Biochemist: The target is a carrier domain-containing protein from Ereboglobus: MSPQQPDTNPSEKLSRYEPEVREAYARYCETGDVDAVQIVIIAMVREHLPKPSDAPITDEQKLVEDLGYDSLAVAEVVFAIEDTFGLRIETSEIMQISTVGSLKEFIAKKLGPKNE

The starting binder is an antibody Fv: VH: EVQLQESGPSLVKPSQTLSLTCSVTGDSIFAHQWSWIRKFPGNKLEYMGYIQGNGGKKYHPSLKSRISITRDTSKNQHYLQLSSVTTEDTATYYCANATPKYWGEGTLVTVSA VL: DIVLTQSPATLSVTPGDSVSLSCRASQSVLLFLHWYQQKSHESPRLLIKYTALKQSGIPSRFSGSGSGTDFTLSINSVETEDFGMYFCQQDFDSTGTFGGGTKLEIK

Co-folded model of the target and the binder:
């Protein structure tokens, strides 16, 4: 039985994000679709760019070297992800993430397949 | 919001296994990362460990030989087992998400002969 | 092992006062220092992660600062709902050590 959408309005939690991002988050919350999480992660990376930009964000880009993240920006995006998805990301794990793709893959791995 | 509730015995004898259940309700059930934290007499807190969405487990090194955190996602429950308890394990036990942001009410477990 | 020392152990104040709670680490934890509140007969509540990043819903009167070994939780204009225990936690290493707490109480 598909869950109703009885929870907190997704727009309130991610109110600053585009409708597509809020819809992806709602889909993850309803069905556990980890692929929808990737849309949310990209949006969070863009939101936390030290220098705002509309340029495409690709998996190959490095957070620090290519997107200009410093340690504060890394902490901010990690905190946003932890808060949004109910995760704990350990310091040793943070230090191993270098690219947008590796961040996406790491988070998908922590969430795991929704099969239960 | 997410609500968590601990259940299990309030009294356990030394050398036995402490077993607690956390029941989870609310809108974040698909995150699947759940933790146990305990508060000792004297207000010392300890993050005991957590289970990740992929089933991976991370435990406090001092507990790794005695602790097991497991889950049953079909029941929205996760479990703590702590073996070979001593009086030093007397504490209030909280379940929480892994962050932790959402916490249960806590349950006092006394280890006594 | 990383030891967190919180001071003072008890801080007695009148509502409206501004206060600072100290947490000192025995070695650098960089920015990986978090703050929790626990009121009497309640569960702990995450206030701040990563030194200064407030959890959603935390009042603006709370703020965190510091780096390395010295960290501060500040509460500007304490309200009656703020009394209780405050704990710091490091997660620079896997132990995730907590401090011993500071009790904030009404004078």
């Amino acid at each position: 039985m598909s869950p109703q959408q009885p929870d907190t309005n997704p727009s309130e939690k991610l109110s600053r994000y585009e409708p597509e991002v809020r819809e992806a988050y709602a889909r993850y919350c309803e069905t556990g679709d980890v692929d929808a999480v990737q849309i949310v992660i990209i949006a969070m990376v863009r939101e936390h760019l030290p220098k705002p930009s509309d340029a495409p964000i690709t998996d190959e880009q490095k957070l620090v070297e290519d997107l200009g993240y410093d340690s504060l920006a890394v902490a901010e995006v990690v905190f946003a992800i932890e808060d949004t998805f109910g995760l704990r990301i350990e310091t040793s794990e943070i230090m191993q993430i270098s690219t947008v793709g590796s961040l996406k893959e790491f988070i998908a791995k922590k969430l795991g397949p929704k099969n239960e | 919001e997410v609500q968590l509730q601990e259940s299990g015995p309030s009294l356990v004898k030394p050398s036995q296994t402490l077993s607690l259940t956390c029941s989870v309700t609310g809108d974040s059930i698909f995150a699947h990362q759940w933790s146990w934290i305990r508060k000792f007499p004297g207000n010392k807190l300890e993050y005991m460990g957590y289970i990740q969405g992929n089933g991976g487990k991370k435990y406090h090194p001092s507990l790794k030989s005695r602790i097991s955190i497991t889950r049953d996602t079909s029941k929205n429950q996760h479990y703590l087992q702590l073996s070979s308890v001593t009086t030093e394990d007397t504490a209030t036990y909280y379940c929480a998400n892994a962050t932790p942001k959402y916490w249960g009410e806590g349950t006092l477990v006394t280890v006594s002969a | 092992d990383i030891v967190l020392t919180q001071s003072p152990a008890t801080l007695s104040v009148t509502p409206g006062d501004s206060v600072s709670l100290s947490c000192r680490a025995s070695q650098s934890v960089l920015l990986f220092l978090h703050w929790y509140q626990q009121k009497s007969h309640e569960s702990p509540r995450l206030l701040i992660k990563y030194t200064a990043l407030k959890q959603s819903g935390i009042p603006s009167r709370f703020s965190g600062s510091g780096s390395g070994t010295d960290f501060t939780l500040s509460i500007n204009s304490v309200e009656t709902e703020d009394f209780g225990m405050y704990f710091c936690q490091q997660d620079f290493d896997s132990t995730g050590t907590f401090g011993g707490g500071t009790k904030l109480e009404i004078k």

Where do they meet?

Structural biologist: Numbering sequentially along each chain, with H: for heavy, L: for light and no prefix for the target, the heavy chain meets Tyr28, the Leu87–Glu90 loop and Lys110. The light chain covers Thr91 and the helix around Phe79. These structures and binding effects, however plausible, are computed, not measured.

Biochemist: H:Gln33 touches Leu87 and hydrogen-bonds to Lys110's backbone, H:Asn54 bonds to the Lys109–Lys110 backbone, and L:Asp91 to Thr91. Does H:Gln33Tyr + H:Asn54Thr + L:Asp91Ile weaken predicted binding?

Structural biologist: Yes, greatly. No reliable pose emerges, so the contacts cannot identify a culprit.

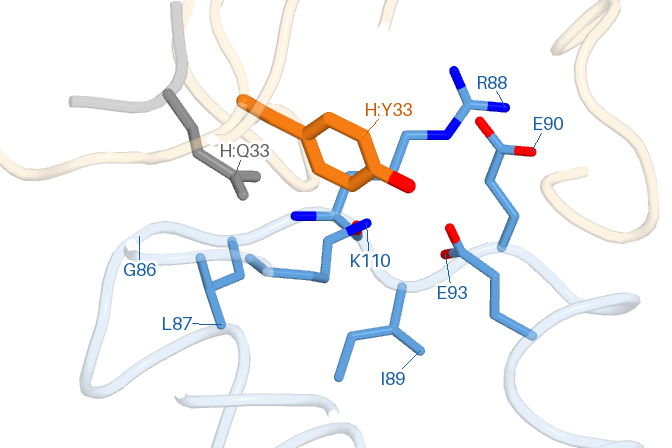
H:Gln33Tyr overlaid on the earlier pose near Leu87 and Lys110, with the old side chain gray, the new orange and target residues blue. Only one of the repeated predictions is pictured each time, with dashes for its possible hydrogen bonds; the text goes by what most predictions agree on, which may be fewer bonds.

Biochemist: H:Asp27 hydrogen-bonds to Thr8, H:Phe30 covers Tyr28–Gly32 and Lys114, and L:Leu53 rests on Ala75, Glu76 and Phe79. True or false: H:Asp27Asn + H:Phe30Pro + L:Leu53Tyr would cost predicted binding.

Structural biologist: True. H:Asn27 loses Thr8, H:Pro30 keeps only Tyr28 and Cys29, and L:Tyr53 moves to Leu72 and Glu76. Hydrogen bonds to Lys110 also disappear, possibly contributing.

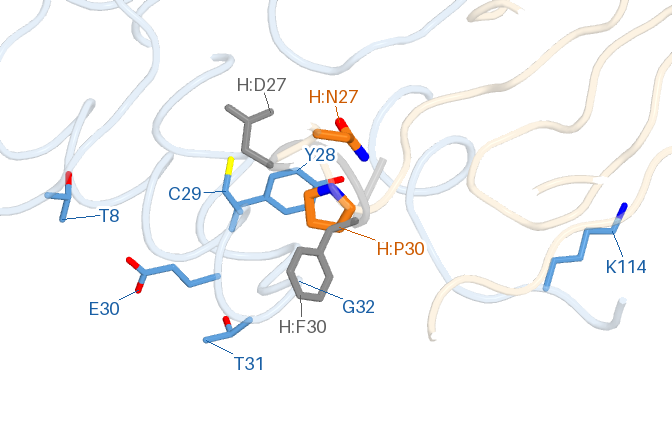
H:Phe30Pro and H:Asp27Asn near Thr8, Tyr28 and Cys29.

Biochemist: Take H:Asp27 and L:Leu53 again, plus L:Ser56, which has no stable contact. Is H:Asp27Glu + L:Leu53Arg + L:Ser56Phe predicted to bind more tightly than the incumbent?

Structural biologist: No, far more weakly. L:Arg53 forms a salt bridge with Glu76, but H:Glu27 loses Thr8 and L:Phe56 only grazes the target. The pose shifts, perhaps outweighing the new charge pair.

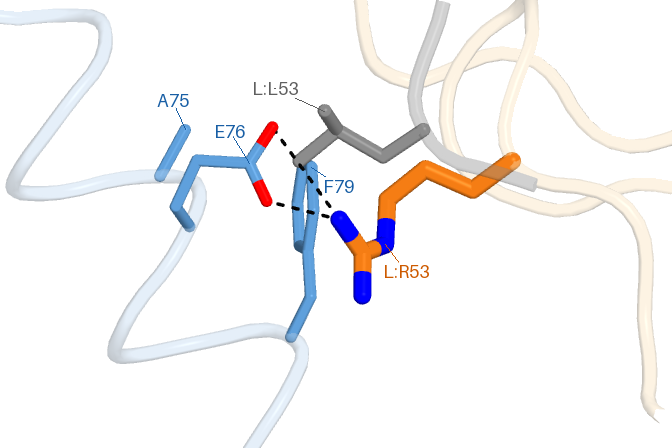
L:Leu53Arg beside Ala75, Glu76 and Phe79.

Biochemist: True or false: L:Leu53Tyr alone, replacing the leucine against Ala75, Glu76 and Phe79, would favor predicted binding.

Structural biologist: False; it strongly disfavors it, leaving no dependable pose. Leucine's compact, branched shape probably fits this helix face better.

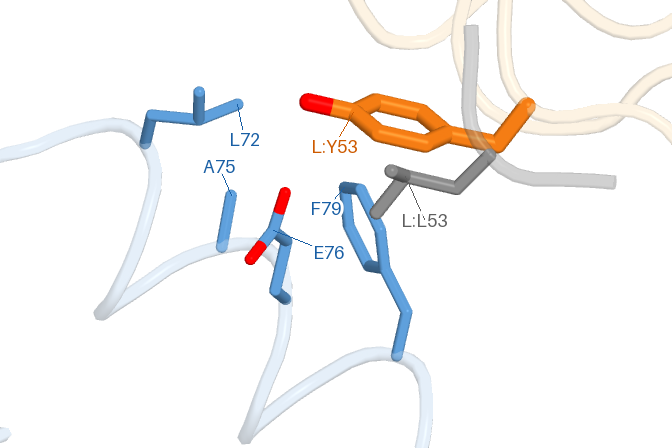
L:Leu53Tyr beside Leu72, Ala75, Glu76 and Phe79.

Biochemist: H:Gly53 hydrogen-bonds to Lys110, backbone to backbone. Does H:Gly53Met weaken modelled binding?

Structural biologist: Yes. Methionine reaches Leu111, but that bond goes, as does H:Phe30's bond to Tyr28. A side chain seems to obstruct close backbone approach.

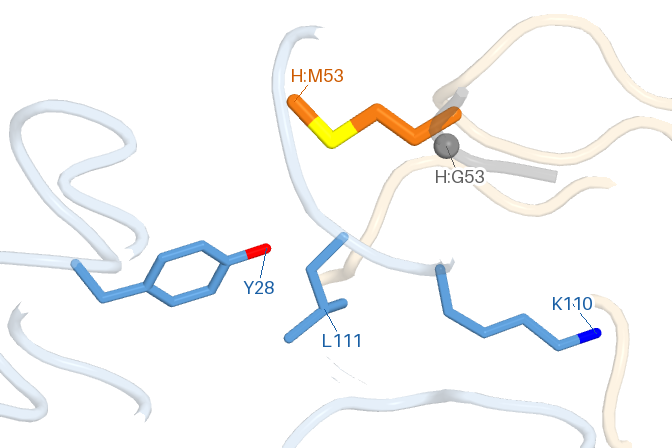
H:Gly53Met near Tyr28, Lys110 and Leu111.

Biochemist: H:Asp27 holds Thr8, H:Phe30 covers the Tyr28 patch, and H:Ala98 brushes Gly86–Arg88. True or false: H:Asp27Tyr + H:Phe30Asn + H:Ala98Trp would cost predicted binding.

Structural biologist: True, heavily. Tryptophan might crowd the target loop, but no trustworthy pose emerges to check that.

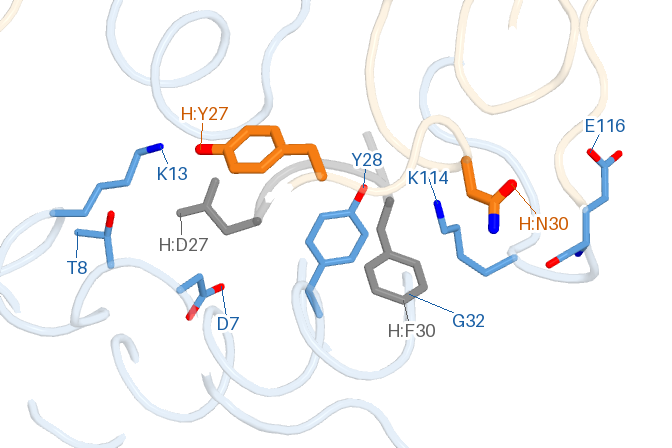
H:Phe30Asn and H:Asp27Tyr overlaid on the earlier pose near Thr8, Tyr28 and Lys114.

Biochemist: Back to H:Gln33, against Leu87 and Lys110's backbone. Is H:Gln33Glu predicted to bind more tightly?

Structural biologist: Yes, and it becomes the incumbent. Glutamate keeps Leu87, bonds to the Gly86 and Arg88 backbones, and forms a salt bridge with Lys110. It probably preserves glutamine's fit while complementing the lysine's positive charge.

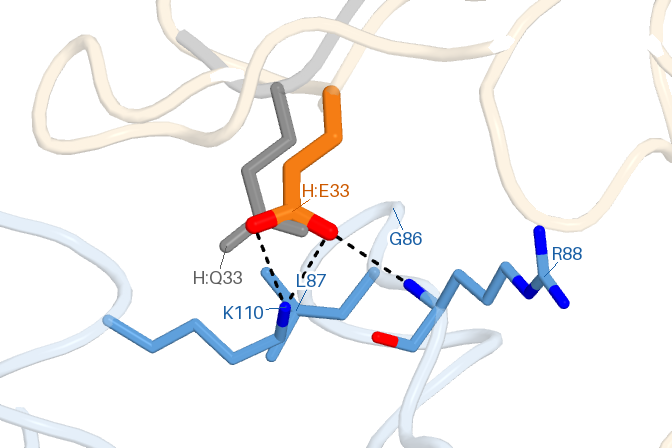
H:Gln33Glu among Gly86, Leu87, Arg88 and Lys110.

Biochemist: L:Leu30 skims Met95. True or false: L:Leu30His would favor predicted binding.

Structural biologist: False; it disfavors it. Histidine packs against Met95, but the pose moves and H:Glu33 stops packing on Lys110, apparently a poor trade.

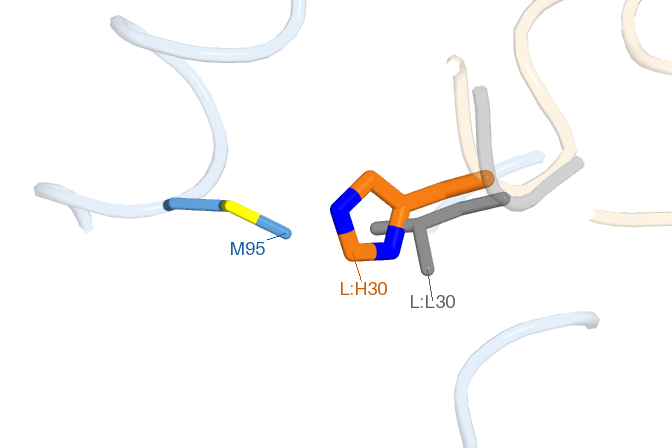
L:Leu30His beside Met95.

Biochemist: L:Leu53 still lies on Ala75, Glu76 and Phe79. Does L:Leu53Pro weaken computed binding?

Structural biologist: Yes, greatly. Proline trades Ala75 for Leu72, and heavy-chain packing on Gly86 and Lys110 loosens. Leucine's shape may help seat the whole Fv.

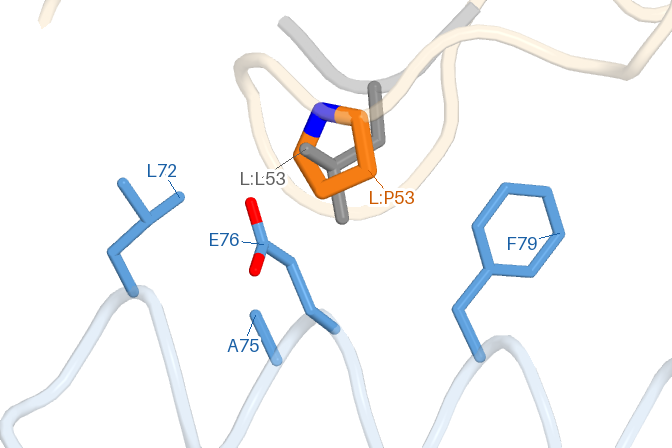
L:Leu53Pro near Leu72, Glu76 and Phe79.

Biochemist: H:Tyr50 packs against Arg88 and hydrogen-bonds to Glu90, L:Phe32 contacts Thr91 and Ile94, and L:Lys54 grazes Phe79. True or false: H:Tyr50Phe + L:Phe32Trp + L:Lys54Ile would cost predicted binding.

Structural biologist: True, substantially. L:Trp32 adds a bond to Thr91 and L:Ile54 stays peripheral, while H:Phe50 lacks the hydroxyl for Glu90. That loss is a suspect, though untested alone.

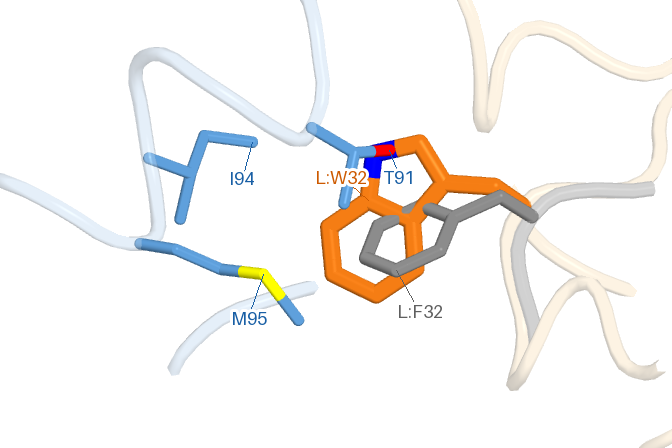
L:Phe32Trp beside Thr91, Ile94 and Met95.

Biochemist: L:Gly96 hardly touches Arg88. Is L:Gly96Gln predicted to bind more tightly?

Structural biologist: No, much more weakly. Glutamine hydrogen-bonds to Arg88, but the pose shifts, separating H:Tyr47 from Arg88 and H:Gly53 from Lys110. Glycine probably leaves needed room.

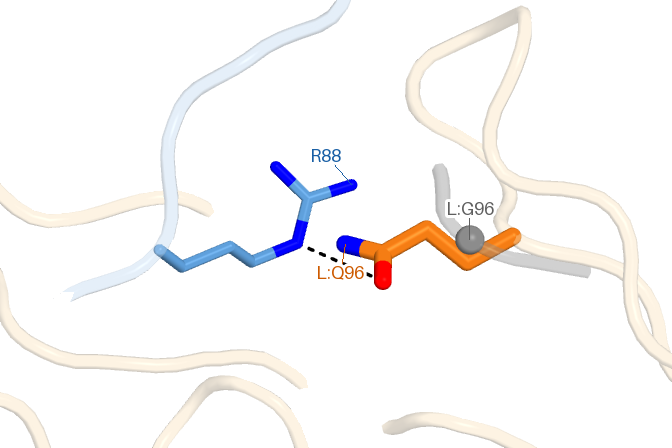
L:Gly96Gln beside Arg88.

Biochemist: H:Phe30 now packs only on Lys114, H:Thr99 bonds to Leu87's backbone, and L:Phe32 contacts Thr91 and Ile94. True or false: H:Phe30Pro + H:Thr99Ser + L:Phe32Tyr would favor predicted binding.

Structural biologist: True, and this design becomes the incumbent. H:Pro30 sits on Tyr28 and Cys29, H:Ser99 gives up the bond, and L:Tyr32 keeps the same partners. Proline's packing may help, but it also appeared in a weaker design, and no change is isolated.

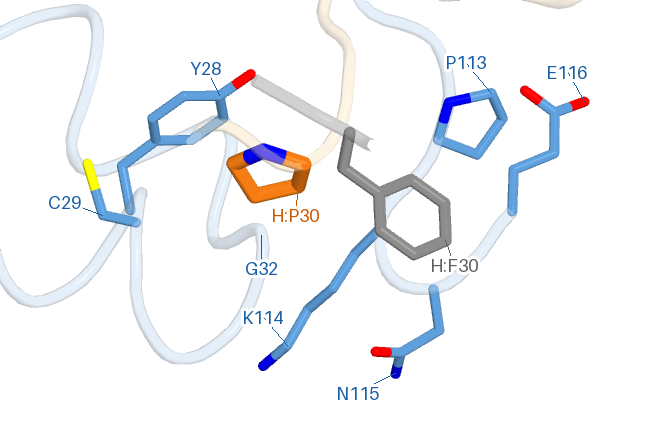
H:Phe30Pro near Tyr28, Cys29 and Lys114.

Biochemist: H:Ala31 bonds through its backbone to Tyr28 and touches Leu111, H:Gly53 pairs with Lys110, and H:Lys101 with Asp83. Does H:Ala31Arg + H:Gly53Leu + H:Lys101Arg weaken predicted binding?

Structural biologist: Yes. H:Arg31 bonds to Leu111's backbone, H:Arg101 keeps Asp83, and H:Leu53 packs against Leu87 and Leu111. Backbone pairing with Lys110 disappears at both H:Leu53 and H:Asn54, again suggesting bulk interferes there.

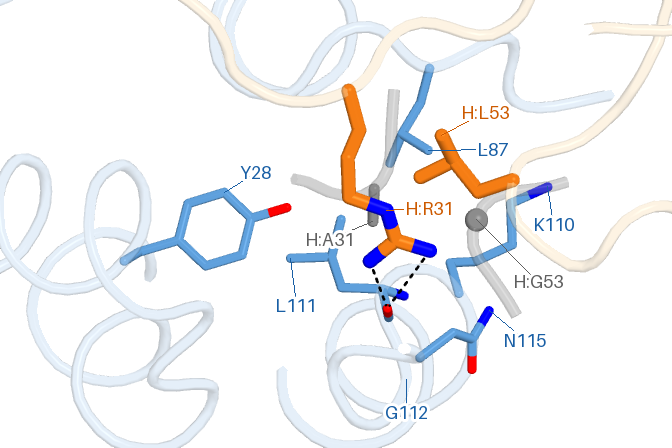
H:Ala31Arg and H:Gly53Leu near Tyr28, Lys110 and Leu111.

Biochemist: H:Glu33 links Gly86–Arg88 with Lys110, L:Tyr32 contacts Thr91 and Ile94, and L:Tyr50 covers Ala75 and Phe79 while bonding to Glu82. True or false: H:Glu33Tyr + L:Tyr32Met + L:Tyr50Ile would cost predicted binding.

Structural biologist: True, severely, with no credible pose. Both designs containing H:Tyr33 end this way, though each carries other changes.

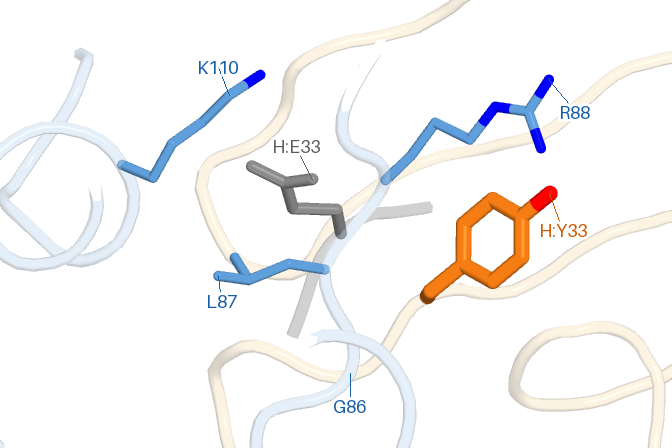
H:Glu33Tyr near Gly86, Leu87, Arg88 and Lys110.

Biochemist: Consider L:Tyr50 alone, on Ala75, Phe79 and Glu82. Is L:Tyr50Arg predicted to bind more tightly?

Structural biologist: No, more weakly. Arginine forms a salt bridge with Glu82 and bonds to Ile89's backbone, but abandons Ala75 and Phe79. Charge pairing apparently cannot replace the ring's packing.

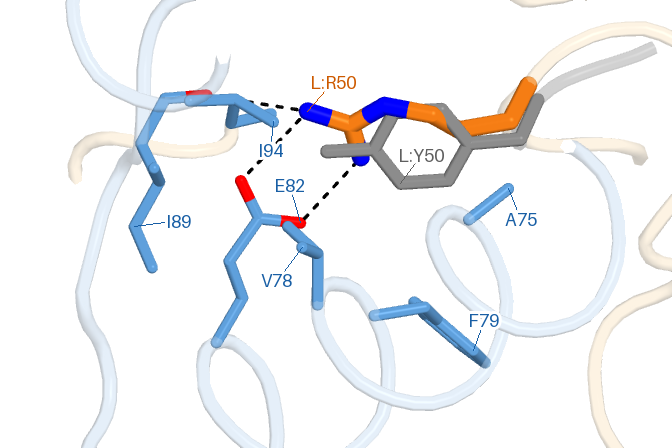
L:Tyr50Arg near Phe79, Glu82 and Ile89.

Biochemist: H:Ser28 brushes Pro10 and Cys29, and L:Leu31 touches Ser71 and Ala75. L:Asp91 bonds to Thr91 and pairs with Arg88, close to the like-charged Glu82. True or false: H:Ser28Gly + L:Leu31Tyr + L:Asp91Asn would favor predicted binding.

Structural biologist: False; it disfavors it. H:Gly28 loses contact, L:Tyr31 keeps only Ser71, and L:Asn91 hydrogen-bonds to Arg88 and Ile89's backbone. Relieving the repulsion also sacrifices the salt bridge, which may contribute.

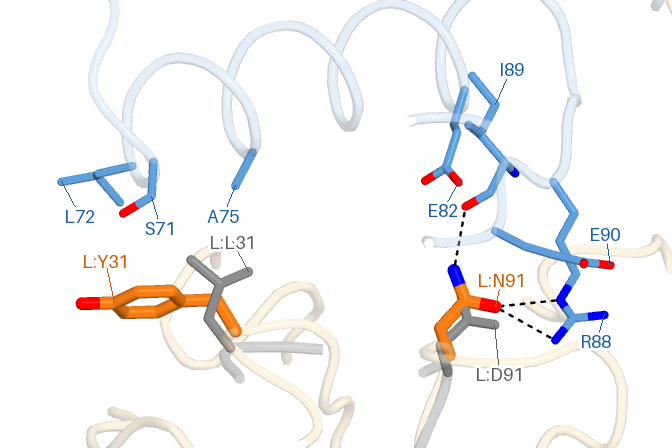
L:Asp91Asn and L:Leu31Tyr near Ser71, Glu82 and Arg88.

Biochemist: Again L:Tyr50, against Ala75, Phe79 and Glu82. Does L:Tyr50Asp weaken modelled binding?

Structural biologist: Yes. Aspartate scarcely reaches Ala75 and Phe79 and loses the Glu82 bond. With either charge faring worse, aromatic packing probably matters here.

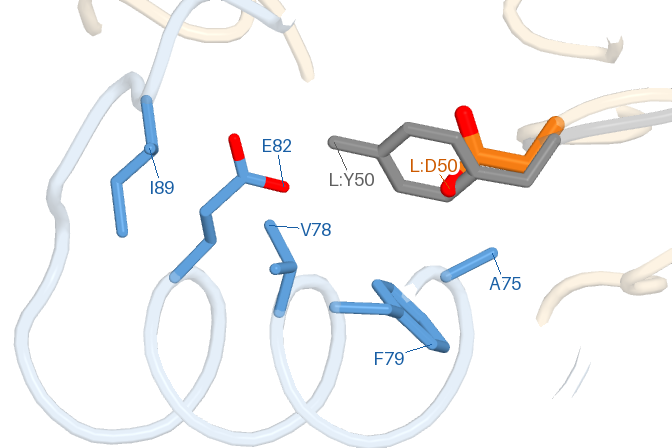
L:Tyr50Asp near Ala75, Phe79 and Glu82.

Biochemist: H:Pro30 rests on Tyr28 and Cys29, H:Gln52 grazes Glu93 and Lys110, and L:Tyr32 contacts Thr91 and Ile94. True or false: H:Pro30Thr + H:Gln52Lys + L:Tyr32Phe would cost predicted binding.

Structural biologist: True, heavily. L:Phe32 keeps its partners, but H:Thr30 leaves the Tyr28 patch, and H:Lys52 pairs with Glu93 while approaching the positive Lys110. Lost packing and repulsion could both contribute.

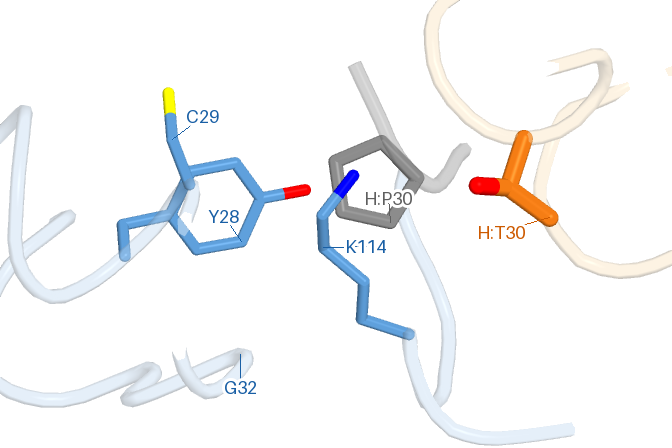
H:Pro30Thr near Tyr28, Cys29 and Lys114.

Biochemist: Which design is best overall?

Structural biologist: The one carrying H:Phe30Pro + H:Gln33Glu + H:Thr99Ser + L:Phe32Tyr, predicted to bind far better than the start: VH: EVQLQESGPSLVKPSQTLSLTCSVTGDSIPAHEWSWIRKFPGNKLEYMGYIQGNGGKKYHPSLKSRISITRDTSKNQHYLQLSSVTTEDTATYYCANASPKYWGEGTLVTVSA VL: DIVLTQSPATLSVTPGDSVSLSCRASQSVLLYLHWYQQKSHESPRLLIKYTALKQSGIPSRFSGSGSGTDFTLSINSVETEDFGMYFCQQDFDSTGTFGGGTKLEIK

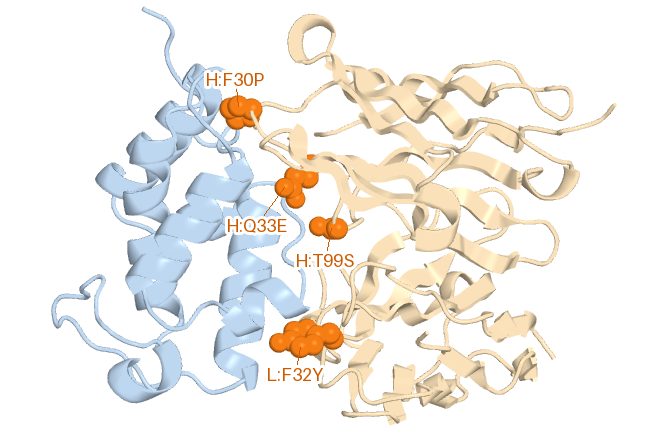
The final complex, with the target pale blue, the binder pale orange and changed side chains as orange spheres.

Biochemist: What does this target want from a binder?

Structural biologist: The predictions favor H:Glu33 linking Lys110 to the Gly86–Arg88 loop, small H:Gly53 and L:Gly96 allowing close approach, and L:Leu53 and aromatic L:Tyr50 covering Ala75 and Phe79. Evidence is less direct for H:Pro30 on Tyr28, L:Tyr32 on Ile94, H:Tyr50's hydroxyl at Glu90 and acidic L:Asp91 at Arg88. They argue against enlarging those glycines, replacing L:Tyr50 with a charged residue, or gaining a peripheral contact at the expense of the hold on Lys110.